# Side-chain substitutions in a minibinder against a PIN family toxin

The target was a putative toxin-antitoxin system toxin component of the PIN family, from Bacillota.

Target sequence: MRIMIDTNVLISAILFPGSSPTITLQKVIEKHNLVLCSHIIDEVHIVFERKFPEKIKNLERFLSKLSYELVYTPLDIEMNKYPQIRDNGDLPILVSAILADVDIIITGDKDFQSIEIEKPIVLTPREFLNIY

Starting binder sequence: NDEDFSDMDLDELIEAFLDLLRIMLDGELSDKLIDKFKKVMKQAYKKLKKQGKKKAAKAAKQLMKFFDDWLKFQDDGDFEDELNNAFMKFVRAV

Predicted starting complex, target first:
């Protein structure tokens, strides 16, 4: 399956070895196909540059070894074409997953899970590990 | 013996959070580590309120809430996912 992992889960997988996000990322890479959108990549860099600048070399090494399909987030998003979400900051990730025909989004954000759509399926890291 | 985090800036407090949370998520949970985590959170919240950073202060309170829930319900992996998400929301809001 083609599986998108959101920004916060990806960063947690880098910061917390042995955690649910890390185990989830490993399973996606080994048993499925990881998809990341350009918005996620940009957000990960912003967080590390602003909050963990001493870890930037580790981030670049991690990303260079990470096996993923890159998809490009649209610059202009027509918000009324897509399901309404509480945090418009999550809309670029949702839109990228829909346009790329991604099967699953993995996120820890309950607001993201409240969206009523058939595809992509929205799961937490623990829910994904329990199902798949 | 008195670990005073008042001299730490927000970036240093975030690093202290990261270190403590990493240890506790790896399974090393003690009253001492829990107390340290709560003290670091309290200091971060205090600094954020003094700086007028209302969104970040709210995120800090949410992180404290999910940390307490995680301690209470450790056998439920949903609380770990919520704690990780709350930590990231706090870091990004600061």

Binding was never measured; every structure and outcome described here is a computational prediction.

## 1. Arg92Asn

Arg92Asn, near the end of the binder's fourth helix, was predicted to bind more weakly than the starting design. The arginine had formed a salt bridge with target Glu43, hydrogen-bonded to Asn8 and rested against Val47. Asparagine is neutral and much shorter, so it probably could not span these partners, although the mutant's placement was too uncertain to show its contacts.

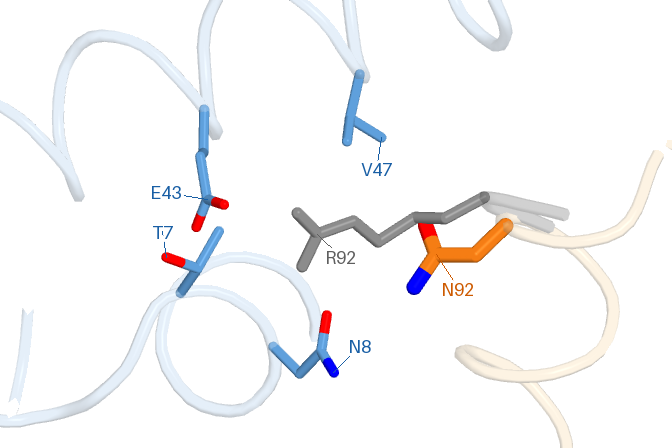
Arg92Asn, with the old side chain in gray, the new one in orange, and target Thr7, Asn8, Glu43 and Val47 in blue. Only one of the repeated predictions is pictured each time, with dashes for its possible hydrogen bonds; the text counts only contacts that most of the models share.

## 2. Met88Ser

With Met88Ser, one turn earlier on the same helix, predicted affinity decreased. Methionine had lain against target Asn8 and Ile11, where its flexible, nonpolar chain could adapt to the helix surface. No reliable binding geometry emerged for the mutant, but a small, polar serine would probably leave that surface uncovered.

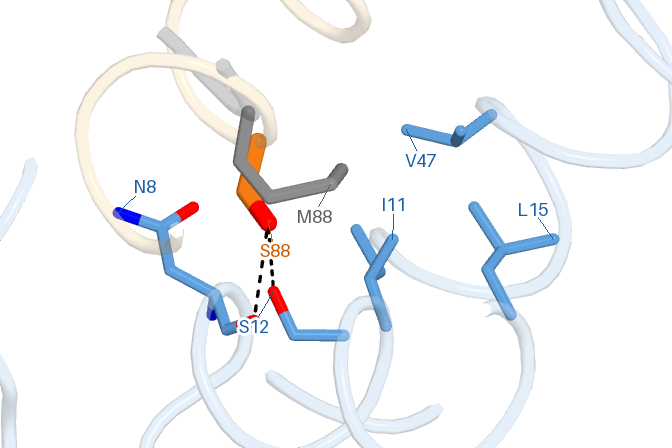
Met88Ser beside target Asn8, Ile11, Ser12, Leu15 and Val47.

## 3. Asp81Ser

Asp81Ser, also in binder helix 4, was predicted to be severely damaging. The aspartate had hydrogen-bonded to target Ser20, Thr124 and the backbone of Arg126, while touching Pro125. A carboxylate can accept several hydrogen bonds at once, and serine's lone hydroxyl probably could not sustain such a network. The mutant could not be placed on the target with confidence.

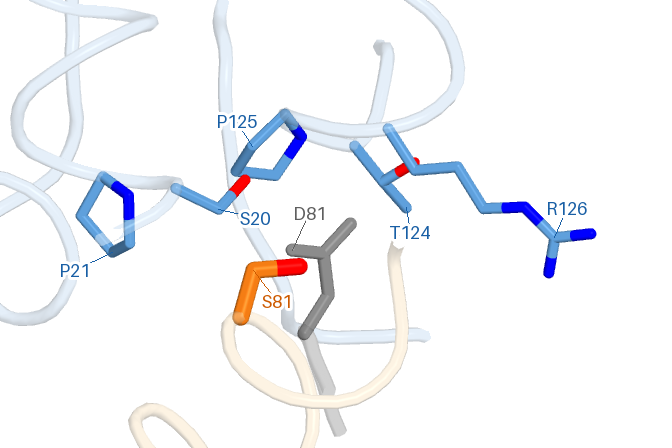
Asp81Ser among target Ser20, Pro21, Thr124, Pro125 and Arg126.

## 4. Arg92Ser

The binder mutant Arg92Ser underperformed the starting design in silico by a wide margin, and its binding geometry was uncertain. Like asparagine, serine lacks both the charge to pair with target Glu43 and the long stem that had lain against Val47. The two results suggested that polarity alone was insufficient here. The starting design remained the running best.

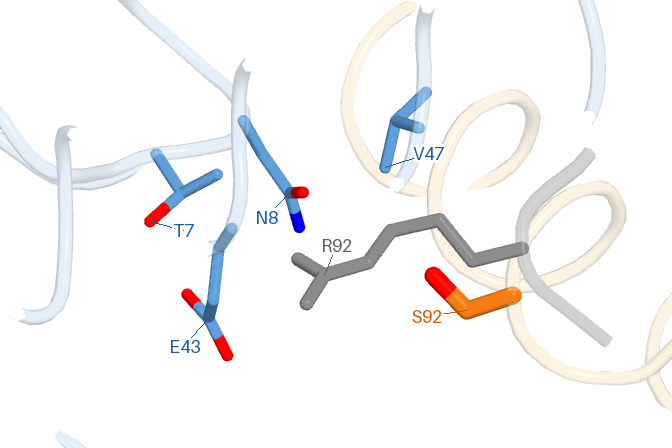
Arg92Ser with target Thr7, Asn8, Glu43 and Val47.

## 5. Asn84Ile

Asn84Ile, in binder helix 4, was predicted to bind much more tightly and became the running best. Asparagine had only grazed target Ser12, Phe16 and Pro21, whereas isoleucine settled against Phe16 and Pro21. Replacing a polar amide with a branched hydrocarbon probably suited these two nonpolar rings, extending the cover that binder Leu18, Leu21, Leu25 and Phe87 already gave to Phe16.

Elsewhere, binder Asn85 gained a hydrogen bond to the backbone of target Gly108, and the backbone of binder Val94 lost one to target Lys51.

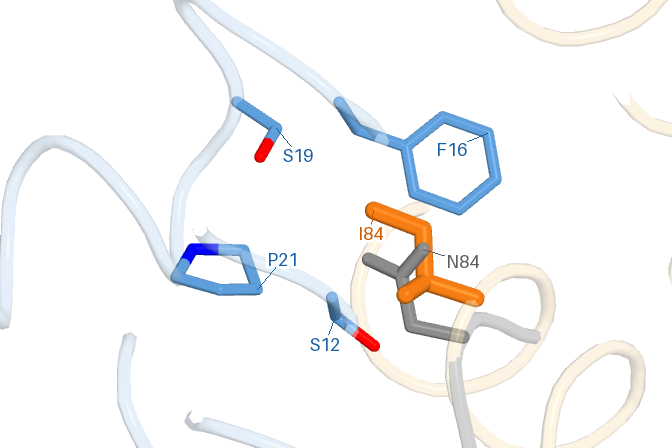
Asn84Ile beside target Ser12, Phe16, Ser19 and Pro21.

## 6. Glu15Asn

Predicted affinity increased with Glu15Asn in binder helix 1, and the substitution was carried forward alongside Asn84Ile. Glutamate had formed a salt bridge with target Lys55 but also sat close to the negatively charged Glu54. Asparagine instead hydrogen-bonded to the backbone of target Lys51 and lay against Phe52. Relief of repulsion, together with these contacts, may have outweighed the lost salt bridge.

The other end of the interface also adjusted. Target Arg126 gained a hydrogen bond to the backbone of binder Gly77 and a salt bridge with binder Asp78, while binder Glu80 and Asp81 lost their hydrogen bonds to target Ser20.

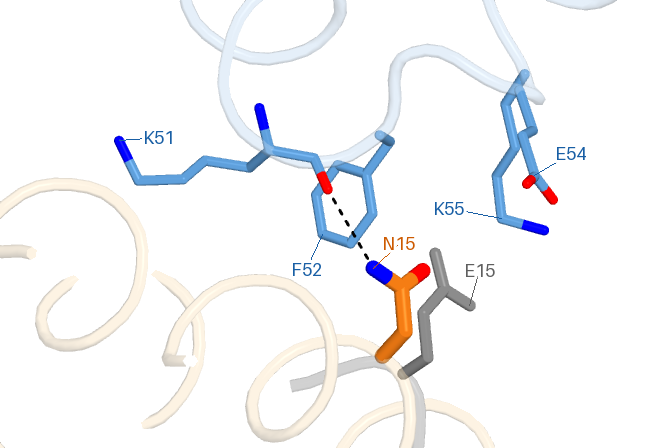
Glu15Asn with target Lys51, Phe52, Glu54 and Lys55.

## 7. Gly77Pro

Gly77Pro, in binder helix 4, was expected to reduce affinity sharply. The glycine backbone had hydrogen-bonded to target Arg126, which proline only brushed. Far from the substitution, binder Ile14 and Asn15 lost contacts with target Lys51, and Asn15 also left Phe52. Proline restricts the backbone and lacks an amide hydrogen, so it may have altered how the helix sat.

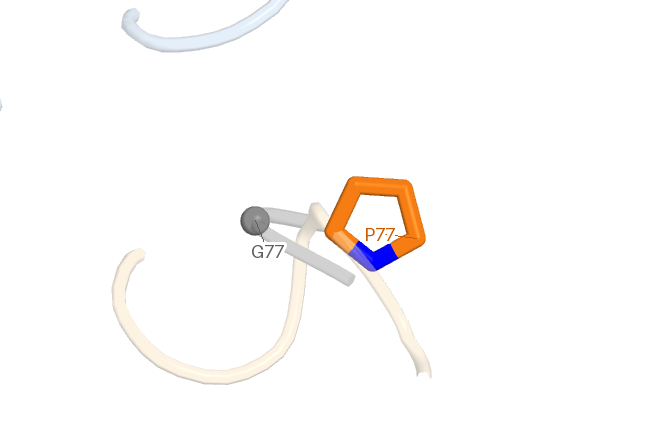
Gly77Pro, with the old binder laid onto the new pose and no target residue near enough to draw.

## 8. Asn85His

Asn85His, in binder helix 4, was predicted to be tolerated, with no clear gain, and was not kept. Histidine touched target Gly108 and hydrogen-bonded to its backbone, just as asparagine had. Both side chains carry a nitrogen that can donate a hydrogen bond, which may explain their equivalence. Binder Val94 lost contact with target Lys51 at no evident cost.

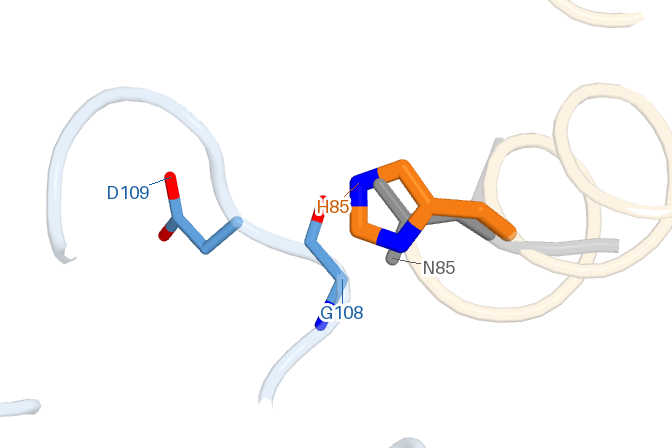
Asn85His next to target Gly108 and Asp109.

## 9. Glu80Tyr

The Glu80Tyr mutant was predicted to bind far more weakly than the running best. By this stage the glutamate, in binder helix 4, only skimmed target Ser19, and tyrosine found no lasting partner. Binder Asp81 regained its hydrogen bond to target Ser20, but binder Asn15 lost its hold on target Lys51 and Phe52. The local contacts did not explain so large an effect, although lost charge or added bulk may have contributed.

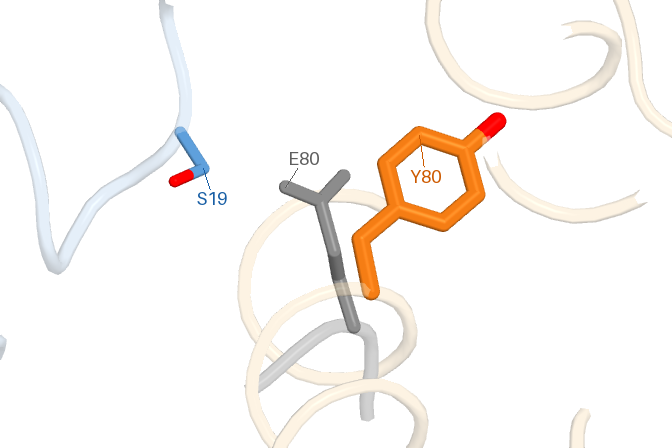
Glu80Tyr near target Ser19.

## 10. Arg22Gln

Arg22Gln, in binder helix 1, outperformed the running best in silico and was retained with Asn84Ile and Glu15Asn. Glutamine preserved both of arginine's interactions, hydrogen-bonding to the backbone of target Leu15 and lying against Phe16, while binder Val94 lost contact with target Lys51. A positive charge was thus dispensable here. The contacts gave no clear reason for the gain, though a shorter side chain may do the same work while giving up less freedom of movement.

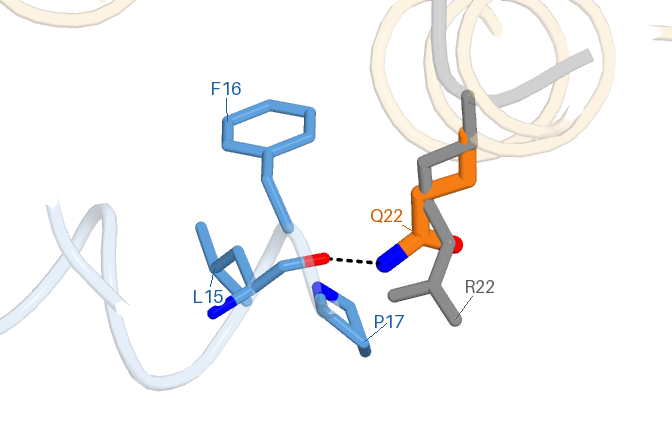
Arg22Gln beside target Leu15, Phe16 and Pro17.

## 11. Gly77Pro

Gly77Pro, now made in the binder carrying Gln22, was again predicted to be severely damaging. This time the backbone hydrogen bond to target Arg126 survived, but binder Leu18 parted from target Lys55, and binder Phe87 from target Phe52. Loss of the Arg126 bond therefore could not explain both proline results. A backbone constraint that disturbed packing elsewhere was the more consistent interpretation.

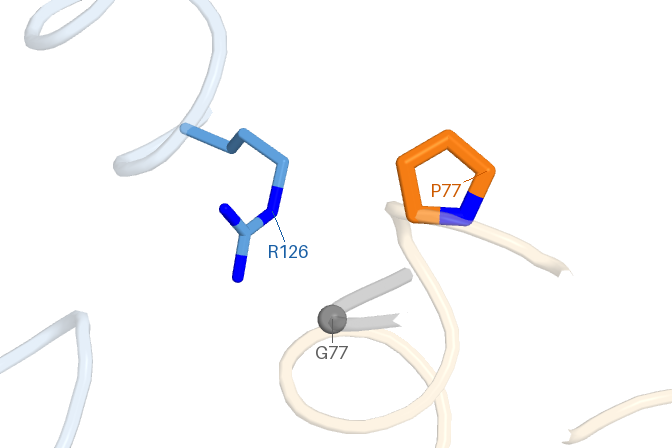
Gly77Pro with target Arg126.

## 12. Leu25Ala

Predicted affinity decreased steeply with Leu25Ala in binder helix 1. Leucine had rested on target Phe16, whereas alanine made no persistent contact, and the binder shifted on the target. Binder Phe17 now met Phe16 and helix 4 gained polar contacts, but binder Leu18 left target Leu15 and Phe52, and binder Asn15 lost its hydrogen bond to target Lys51. The bulk of leucine probably helped to keep the nonpolar surfaces in register.

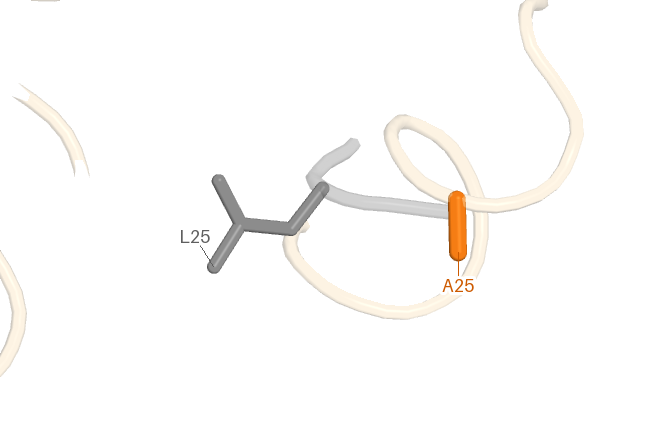
Leu25Ala, with the old binder superimposed on the new pose and no target residue close enough to show.

## 13. Asp26Asn

Asp26Asn, in binder helix 1, left predicted affinity essentially unchanged and was not adopted. Aspartate had made only glancing contact with target Pro17, and asparagine had no stable partner. Although adjacent to binder Leu25, this position seemed to lie at the rim of the interface, where its charge mattered little.

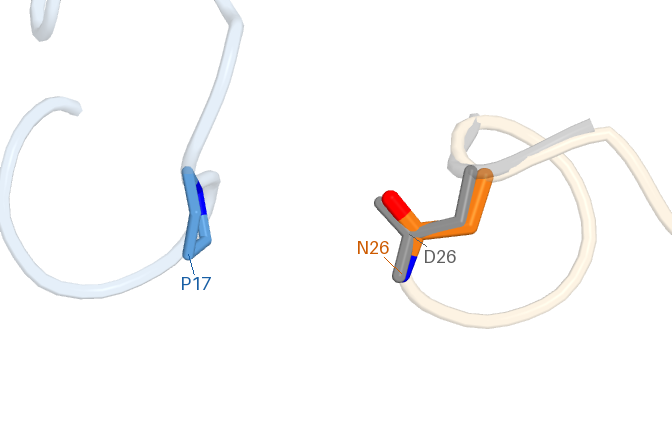
Asp26Asn near target Pro17.

## 14. Asp7Lys

The charge reversal Asp7Lys was predicted to be tolerated, but it did not displace the running best. Neither side chain engaged the target from this loop near the binder's amino terminus, which probably left room for either charge.

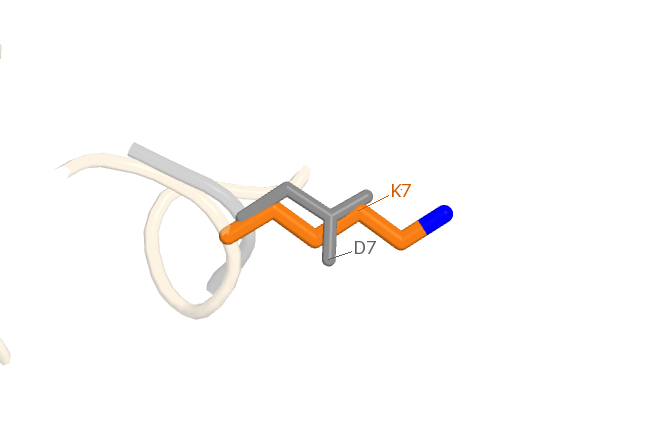
Asp7Lys, with no target residue close enough to draw.

## 15. Lys39Asp

Lys39Asp, in binder helix 2, was expected to reduce affinity greatly. Neither residue was in steady contact with the target, yet binder Asn15 lost its hydrogen bond to target Lys51, and binder Leu18 separated from target Leu15 and Lys55. The effect was presumably indirect. Aspartate favors helices less than lysine does and reverses the local charge, either of which might have disturbed the support for helix 1.

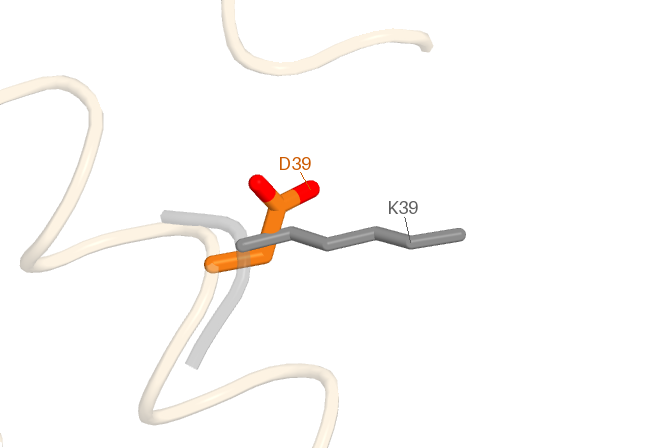
Lys39Asp, with the old binder overlaid on the new pose and no target residue within drawing range.

## 16. Gln62Lys

Gln62Lys, in binder helix 3, performed about as well as the running best in silico and was not carried forward. Neither glutamine nor lysine had a lasting target contact. Both are long, polar and comfortable in helices, which probably made the exchange easy to accommodate.

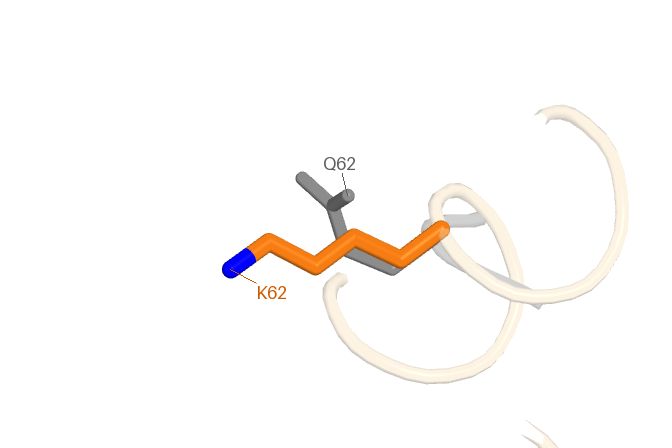
Gln62Lys, with no target residue near enough to appear.

## 17. Asp31Lys

With Asp31Lys in helix 2, the binder was predicted to bind much more weakly. The position had no steady target contact before or after, but the interface rearranged. Binder Asp78 and Glu80 gained salt bridges with target Lys110 and Arg126, respectively, and Asp78 also approached the like charge of target Glu127. In helix 1, Asn15 and Gln22 lost their hydrogen bonds to the target backbone, and Leu18 left target Lys55. The new ion pairs apparently did not compensate, and the contacts did not reveal why the change spread so far.

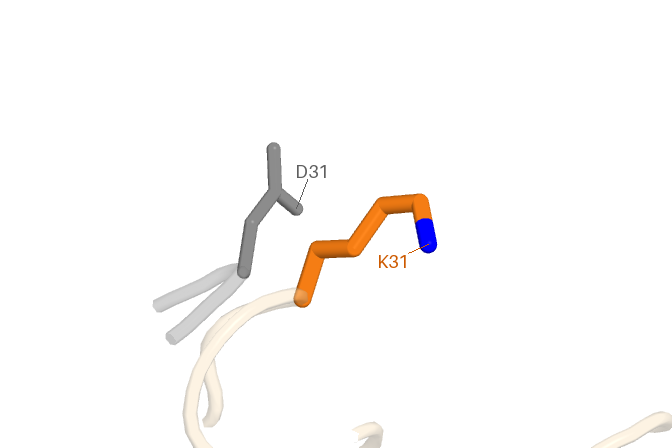
Asp31Lys, with the old binder laid over the new pose and no target residue close enough to include.

## 18. Glu12Gln

Glu12Gln was expected to have little effect on affinity, and the running best stood. Although it belonged to binder helix 1, the position made no persistent target contact with either side chain. Glutamine kept nearly the same shape, and the charge appeared to be unnecessary.

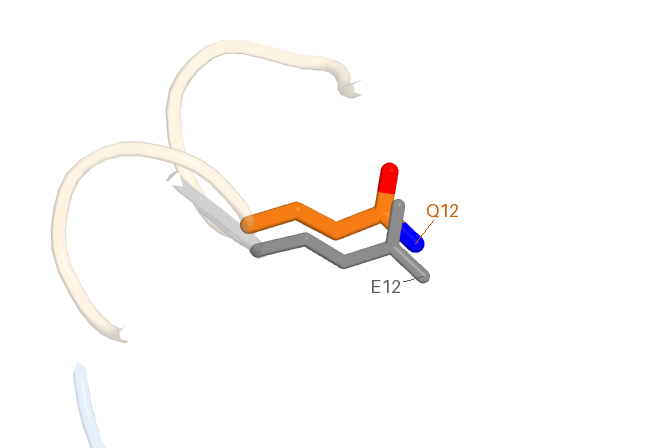
Glu12Gln, with no target residue in drawing range.

## 19. Asp35Asn

Asp35Asn, in binder helix 2, greatly underperformed the running best in silico and was not kept. Neither residue engaged the target directly. Binder Asp78 gained a salt bridge with target Lys110, and binder Asp81 gained contacts with target Pro125 and the Arg126 backbone. Meanwhile, binder Asn15 lost its hydrogen bond to target Lys51, and binder Leu18 left target Leu15 and Lys55.

All three helix 2 mutants thus lost helix 1 contacts. Because they moved the binder's net charge in both directions, a structural role for these residues seemed likelier than simple attraction to the target.

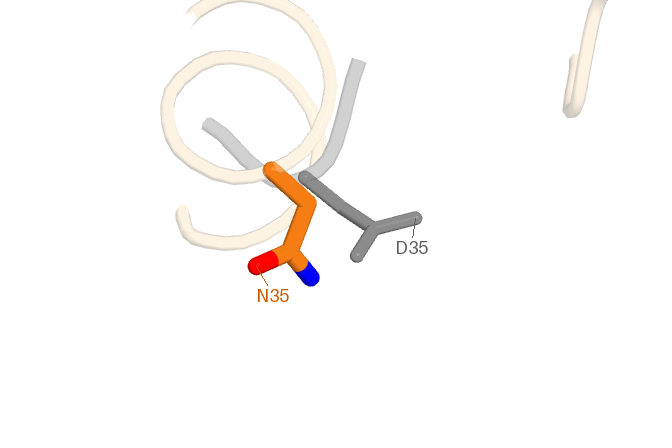
Asp35Asn, with the old binder aligned to the new pose and no target residue near enough to show.

## The final design

The best design overall combined Asn84Ile, Glu15Asn and Arg22Gln. It was predicted to bind much more tightly than the starting design, and its interface was modelled with confidence.

Final binder sequence: NDEDFSDMDLDELINAFLDLLQIMLDGELSDKLIDKFKKVMKQAYKKLKKQGKKKAAKAAKQLMKFFDDWLKFQDDGDFEDELINAFMKFVRAV

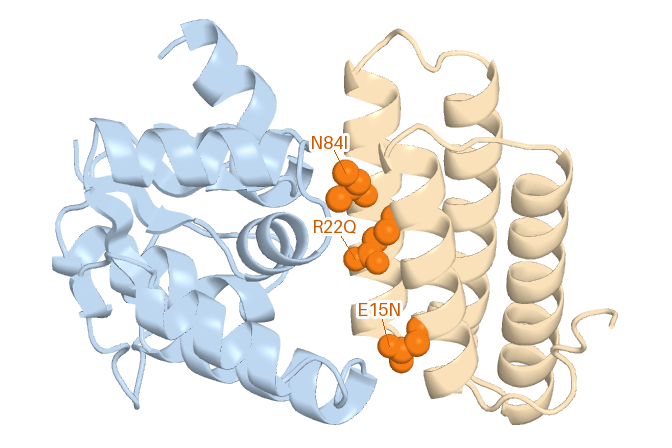
The whole final complex, with the target in pale blue, the binder in pale orange and the side chains that differ from the start as orange spheres.

## What this target wants from a binder

The predictions favored substantial nonpolar side chains around target Phe16, supplied by binder Leu18, Leu21, Leu25, Ile84 and Phe87. Isoleucine at position 84 brought the largest predicted gain. Binder Ile14 and Val91 extended the packing over target Phe52, and binder Met88 covered target Asn8 and Ile11.

Around this core, neutral amides were favored at binder positions 15 and 22, where they hydrogen-bonded to the target backbone. Charged residues met complementary partners: binder Arg92 reached target Glu43, binder Asp78 and Asp81 paired with target Arg126, and binder Glu82 paired with target Lys110. Of these, only Arg92 and Asp81 were tested, and both were preferred to their neutral replacements.

The predictions argued against small side chains at binder positions 25, 81, 88 and 92, proline at 77 and tyrosine at 80. They tolerated the substitutions tried at 7, 12, 26, 62 and 85, but favored keeping Asp31, Asp35 and Lys39 in helix 2, even though none of the three made steady contact with the target.